Biochemist: The target is pyrimidine/purine nucleoside phosphorylase from Halothiobacillus.

Target sequence: MAITHNSYFDGAVQSLAFDFGNAGATVGVLAPGDHVFNLKARETMTVVAGKMFVTINDMAEFPAAAGTTFDAPEGCTLRMRCDVDTAYLCEFH

Starting nanobody, numbered sequentially along the chain: DVQLVESGGGVVQPGGSLRLSCVASGYTFSTLSMGWYRQAPGKEREKVAHITRRGGTDYADSAKGRFTISRDESKNTVYLQMNSLRPEDTAAYYCRAIAPFKYEDYWGQGTLVTVSS

Co-folded model of the target and the binder:
Amino acid sequence: MAITHNSYFDGAVQSLAFDFGNAGATVGVLAPGDHVFNLKARETMTVVAGKMFVTINDMAEFPAAAGTTFDAPEGCTLRMRCDVDTAYLCEFH
Amino acid sequence: DVQLVESGGGVVQPGGSLRLSCVASGYTFSTLSMGWYRQAPGKEREKVAHITRRGGTDYADSAKGRFTISRDESKNTVYLQMNSLRPEDTAAYYCRAIAPFKYEDYWGQGTLVTVSS
């Protein structure tokens, strides 16, 4: 699998996909803003640099600073809000 | 665009077997996760089996021990081997492809499986 580039929300979120685990992974960066993804597969997210505030479906928002890992279930709405550029690792399942 | 074409459905007696096939085209198959779903009359569509690009599998409780999902990279095809079929397995069976990095999924048109005496 070649390294591929993905761009979301007119460039506000960008990622590089690579071969990792069973279903692949991306490393990416969120520019400041509110970014909403509708998940088709379960994801494990790790914040690498910066900080985001995470809402899964209608649940309470929680903070995720660098070093935080969280799961987001298949089929959910994942909102990631950040006030500074925030880097992450996303593993797909 | 991704196209999924299912085949292998039919009428079979209880205890019988069928193998469903789904050929994917229009995308790099090795980057897709694939699944089989079913919908019986009057019921919601439900997951039956899922297989990741590297071959990790997951099954609904109703399918465990009886159904096997597999993939053949050389034919861009995912299979569902269904053994020990029961009348409650009667449904339209749908192939699903997930392109996780694009946040997209795709569905086939379905193939009908009927299990009856």

Structural biologist: All structures and binding changes here are computed predictions, not laboratory measurements.

Biochemist: For the first round, predict the consequence of D58Y for target engagement.

Structural biologist: Probably stronger engagement. In the binder's CDR2, D58 makes no lasting contact, whereas tyrosine reaches the target's H93. The binder's H50 also gains a hydrogen bond to the H93 backbone, and its R54 settles against the target's D19. The ring seems to bridge a gap aspartate leaves open, and D58Y enters the running best.

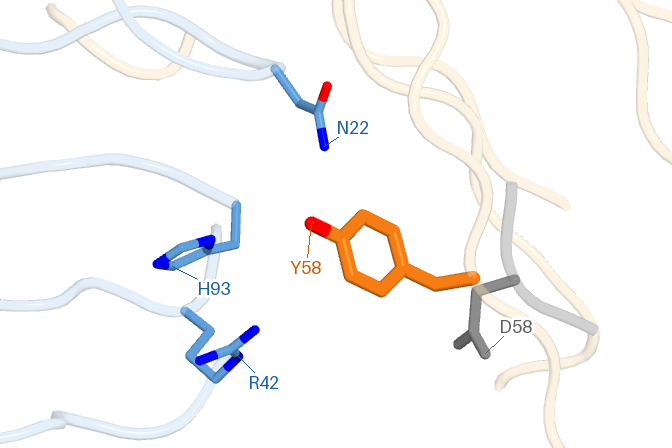
D58Y near the target's N22, R42 and H93, with the old side chain gray, the new one orange and target residues blue. The close-ups each come from a single predicted structure, whose polar contacts are dashed; only those that persist from model to model count as bonds in the text.

Biochemist: How does R54L affect the computed thermodynamic favourability of binding?

Structural biologist: It goes up, so we keep it. This CDR2 arginine forms a salt bridge with the target's D19 and hydrogen bonds to the backbone of G21 and N22. Leucine gives those up but lies against D19, N22 and A23, while the binder's Y58 loses touch with H93. Exposed polar bonds compete with water, so a snug nonpolar fit may be worth more on this target loop.

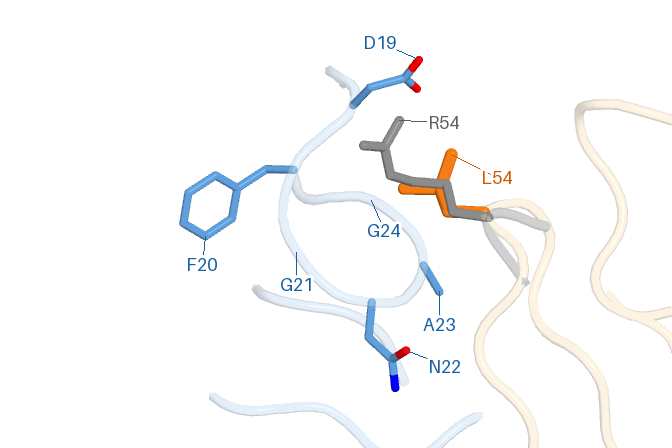
R54L beside the target's D19 through G24.

Biochemist: Is P100L expected to be affinity-enhancing or affinity-reducing?

Structural biologist: Expected to be neither. P100, in CDR3, rests on the target's F92, and leucine touches A23 as well. However, the binder's F101 loses contact with the target's G24, and its K102 loses a hydrogen bond to the target's N6. Gains and losses may cancel, and proline stays.

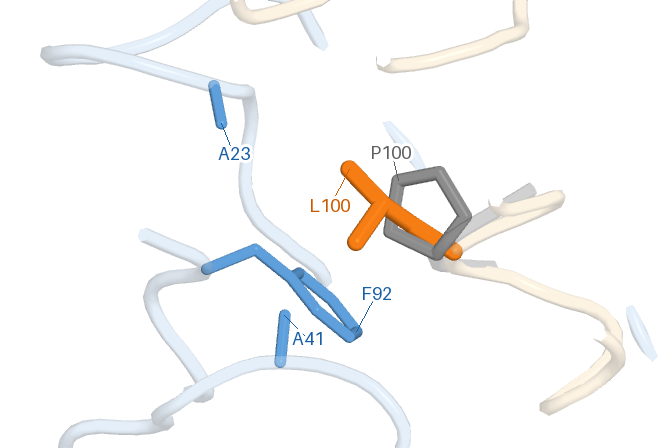
P100L with the target's A23, A41 and F92.

Biochemist: My colleague thinks F101M/Y103M would bind more poorly than the running best. Do the predictions agree?

Structural biologist: Yes, far more poorly. In CDR3, F101 covers the target's A17, G24, T26 and F92. Y103 sits among the target's Y8, F37, L39, E43 and F92, hydrogen-bonding to E43. With two methionines, no reliable bound arrangement emerges. Flexible chains may be poor substitutes for flat rings here, but this round cannot divide the blame.

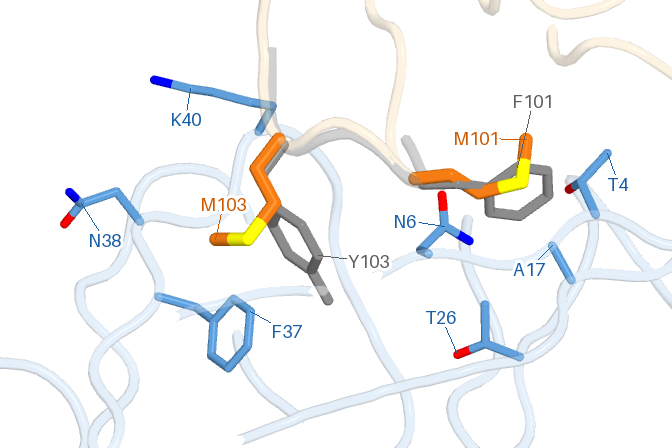
F101M/Y103M laid onto the earlier design's pose, near the target's A17, T26, F37 and K40.

Biochemist: Is the Y103H variant predicted to be a poorer binder than the running best?

Structural biologist: Yes, much poorer, and its placement on the target is uncertain. Histidine is smaller and more polar than tyrosine. I infer that it cannot both fill the largely hydrophobic pocket and reach the target's E43.

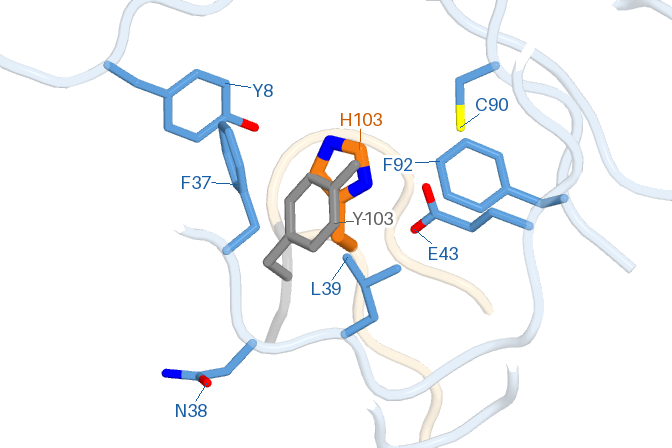
Y103H among the target's Y8, F37, L39, E43 and F92.

Biochemist: If the binder carried F101L, would its predicted binding get stronger?

Structural biologist: No, it would weaken instead. Leucine keeps the backbone hydrogen bond to the target's Y8 and contact with A17 and F92, but loses G24 and T26. The binder's Y103 also slips from E43 and F92, and its K102 from N6. A ring seems to cover these strands better and support its neighbour.

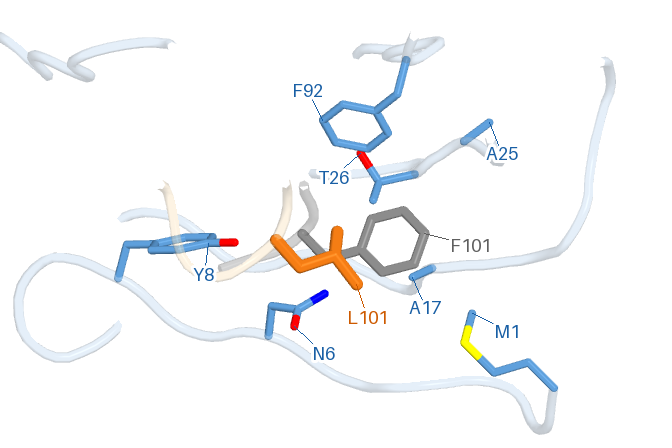
F101L with the target's Y8, A17, T26 and F92.

Biochemist: What do you predict P100S does to target engagement?

Structural biologist: Probably weaker engagement. Serine still touches the target's F92. The bond from the binder's K102 to N6 disappears, but it also does with P100L, at no net cost, so the contacts don't settle this. Perhaps a small polar residue offers neither proline's rigidity nor a good nonpolar surface.

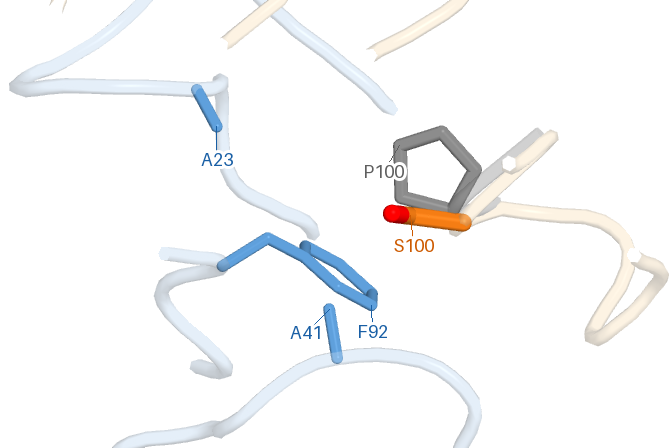
P100S near the target's A23, A41 and F92.

Biochemist: What happens to the modelled favourability of binding with G56S/F101Y?

Structural biologist: It goes up, and both changes join the running best. In CDR2, G56 only grazes the target's N22, whereas serine rests against it and adds a hydrogen bond. Y101 keeps the backbone bond to the target's Y8 and contact with A17, T26 and F92, though not G24. The binder's Y58 regains H93, while its K102 loses N6. The hold on N22 may help, but neither change can be credited separately.

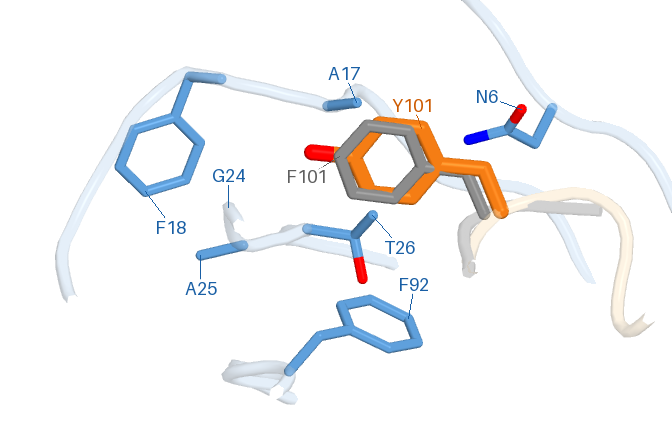
The F101Y change, with the target's A17, G24, T26 and F92.

Biochemist: Should we expect D105W to enhance or reduce affinity?

Structural biologist: Expect a large reduction, so D105 stays. This CDR3 aspartate lies against the target's K40 and forms a salt bridge with it. With tryptophan, the complex has no dependable predicted arrangement. Lost charge pairing, added bulk or both could be responsible.

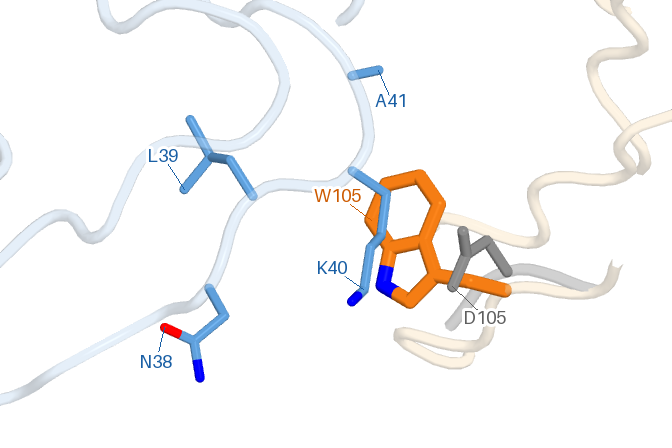
D105W laid onto the earlier design's pose, beside the target's N38, L39, K40 and A41.

Biochemist: My colleague suspects Y103W would bind more poorly than the running best. What is your opinion?

Structural biologist: The prediction agrees, by a wide margin, and gives no trustworthy position for the binder. Tryptophan is larger than tyrosine and lacks its hydroxyl for the target's E43. Since histidine also fares badly, the pocket seems to need tyrosine's particular shape and polar tip, beyond mere aromaticity.

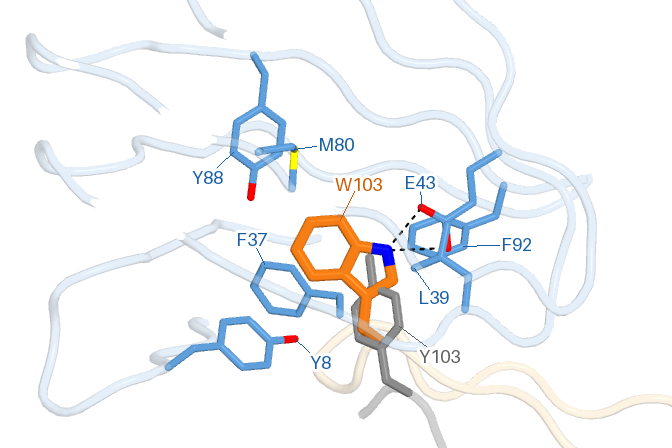
Y103W among the target's Y8, F37, L39, E43 and F92.

Biochemist: Is L54G/Y58E a poorer binder in the predictions?

Structural biologist: Yes, far poorer. Glycine replaces leucine's contacts with the target's D19, N22 and A23 with just a backbone hydrogen bond to N22. Y58 by now hydrogen-bonds to N22 and leans on both N22 and H93, whereas glutamate finds no stable partner. The binder's H50 also loses its bond to H93. Stripping CDR2 of this surface probably loosens it, though each change's share is unknown.

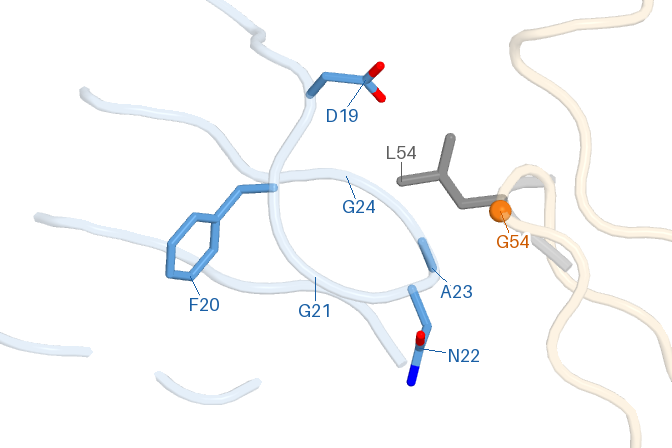
The L54G change beside the target's D19 through G24.

Biochemist: With R53D, would modelled binding get stronger?

Structural biologist: No, it would weaken. R53, in CDR2, forms a salt bridge with the target's D19, lies on A23 and hydrogen-bonds to the A23 backbone. Aspartate merely brushes A23, and the binder's L54 loses D19 too. A negative charge near D19 is presumably unwelcome.

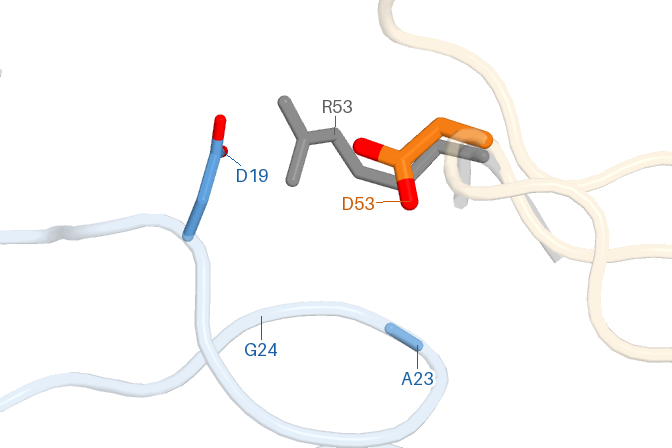
R53D with the target's D19, A23 and G24.

Biochemist: Predict the consequence of R53H for engagement.

Structural biologist: Probably weaker engagement. Histidine keeps contact with the target's A23, but neither the backbone bond nor the salt bridge to D19. So avoiding negative charge is not enough, and arginine's reach and positive charge both seem useful.

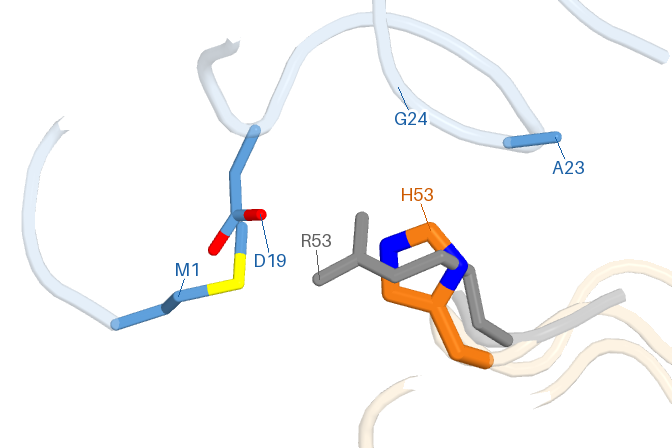
R53H with the target's M1, D19, A23 and G24.

Biochemist: How is the computed favourability of binding affected by Y58F?

Structural biologist: It is essentially unaffected, and Y58 stays. Phenylalanine still lies against the target's N22, although the hydrogen bond to it and the contact with H93 are gone. That suggests the ring matters more than the hydroxyl.

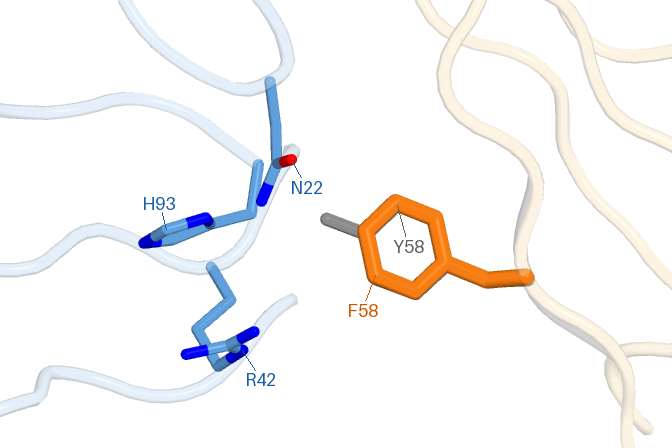
Y58F near the target's N22, R42 and H93.

Biochemist: Is Y101M expected to raise or lower affinity?

Structural biologist: Expected to lower it. Methionine keeps the backbone bond to the target's Y8 and still touches A17, T26 and F92, so its own partners don't explain the drop. Elsewhere, the binder's Y103 loses F92 and its Y58 loses H93. As with leucine, removing the ring seems to unsettle Y103.

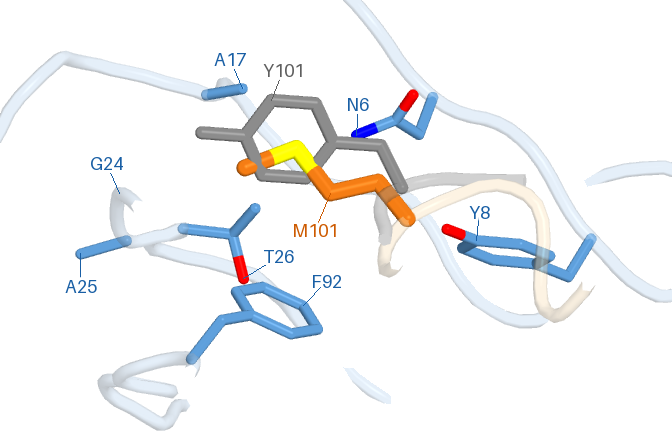
Y101M with the target's Y8, A17, T26 and F92.

Biochemist: And P100F? My colleague expects poorer binding than the running best.

Structural biologist: The prediction sides with your colleague. Phenylalanine adds the target's A23 to proline's contact with F92, but the binder's Y103 comes away from F92. Leucine is tolerated here, so the larger ring may crowd a surface that several binder residues share.

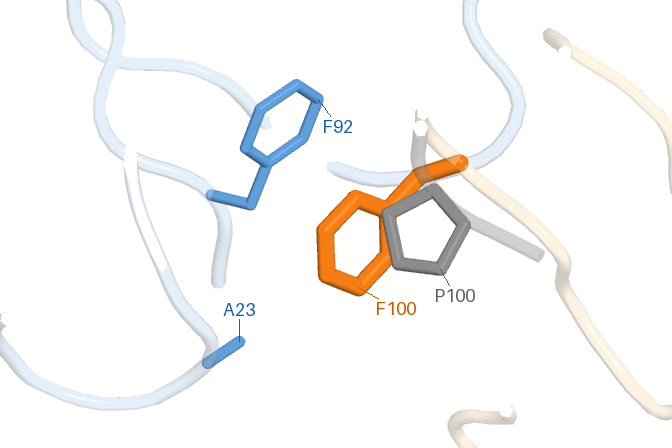
P100F with the target's A23 and F92.

Biochemist: Which design is best overall?

Structural biologist: The one carrying R54L/G56S/D58Y/F101Y. It is predicted to bind far better than the starting nanobody, with a confidently modelled interface.

Final sequence: DVQLVESGGGVVQPGGSLRLSCVASGYTFSTLSMGWYRQAPGKEREKVAHITRLGSTYYADSAKGRFTISRDESKNTVYLQMNSLRPEDTAAYYCRAIAPYKYEDYWGQGTLVTVSS

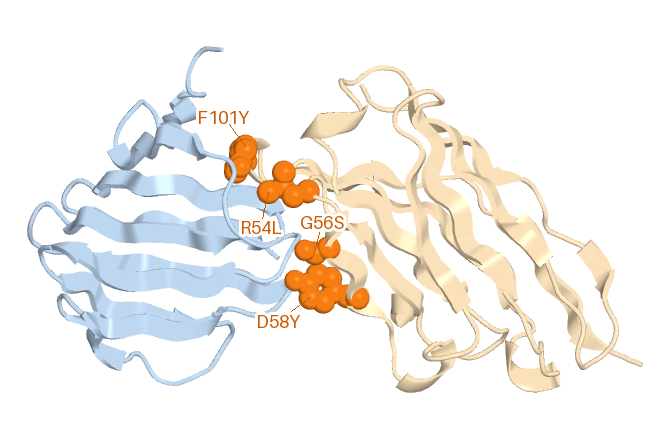
The final complex, with the target pale blue, the binder pale orange and side chains that differ from the start as orange spheres.

Biochemist: So what does this target want from a binder?

Structural biologist: In CDR3, the predictions favor tyrosine at 103, filling the pocket of the target's Y8, F37, L39 and F92 while bonding to E43. They favor an aromatic ring at 101 over the target's A17, T26 and F92, proline or leucine at 100, and aspartate at 105 facing the target's K40.

In CDR2, they favor arginine at 53 for the target's D19, leucine at 54 against the same loop, and an aromatic ring at 58 near the target's N22 and H93. Serine at 56 bonds to N22, though its separate value is unknown. The binder's Y37, K47 and R96 also hold the target's E74, but no round tests them.

The predictions argue against replacing Y103 even with histidine or tryptophan, and against nonaromatic chains at 101, serine or phenylalanine at 100, and tryptophan at 105. They also disfavor giving up the positive charge at 53, or stripping the nonpolar surface from 54 and 58 together.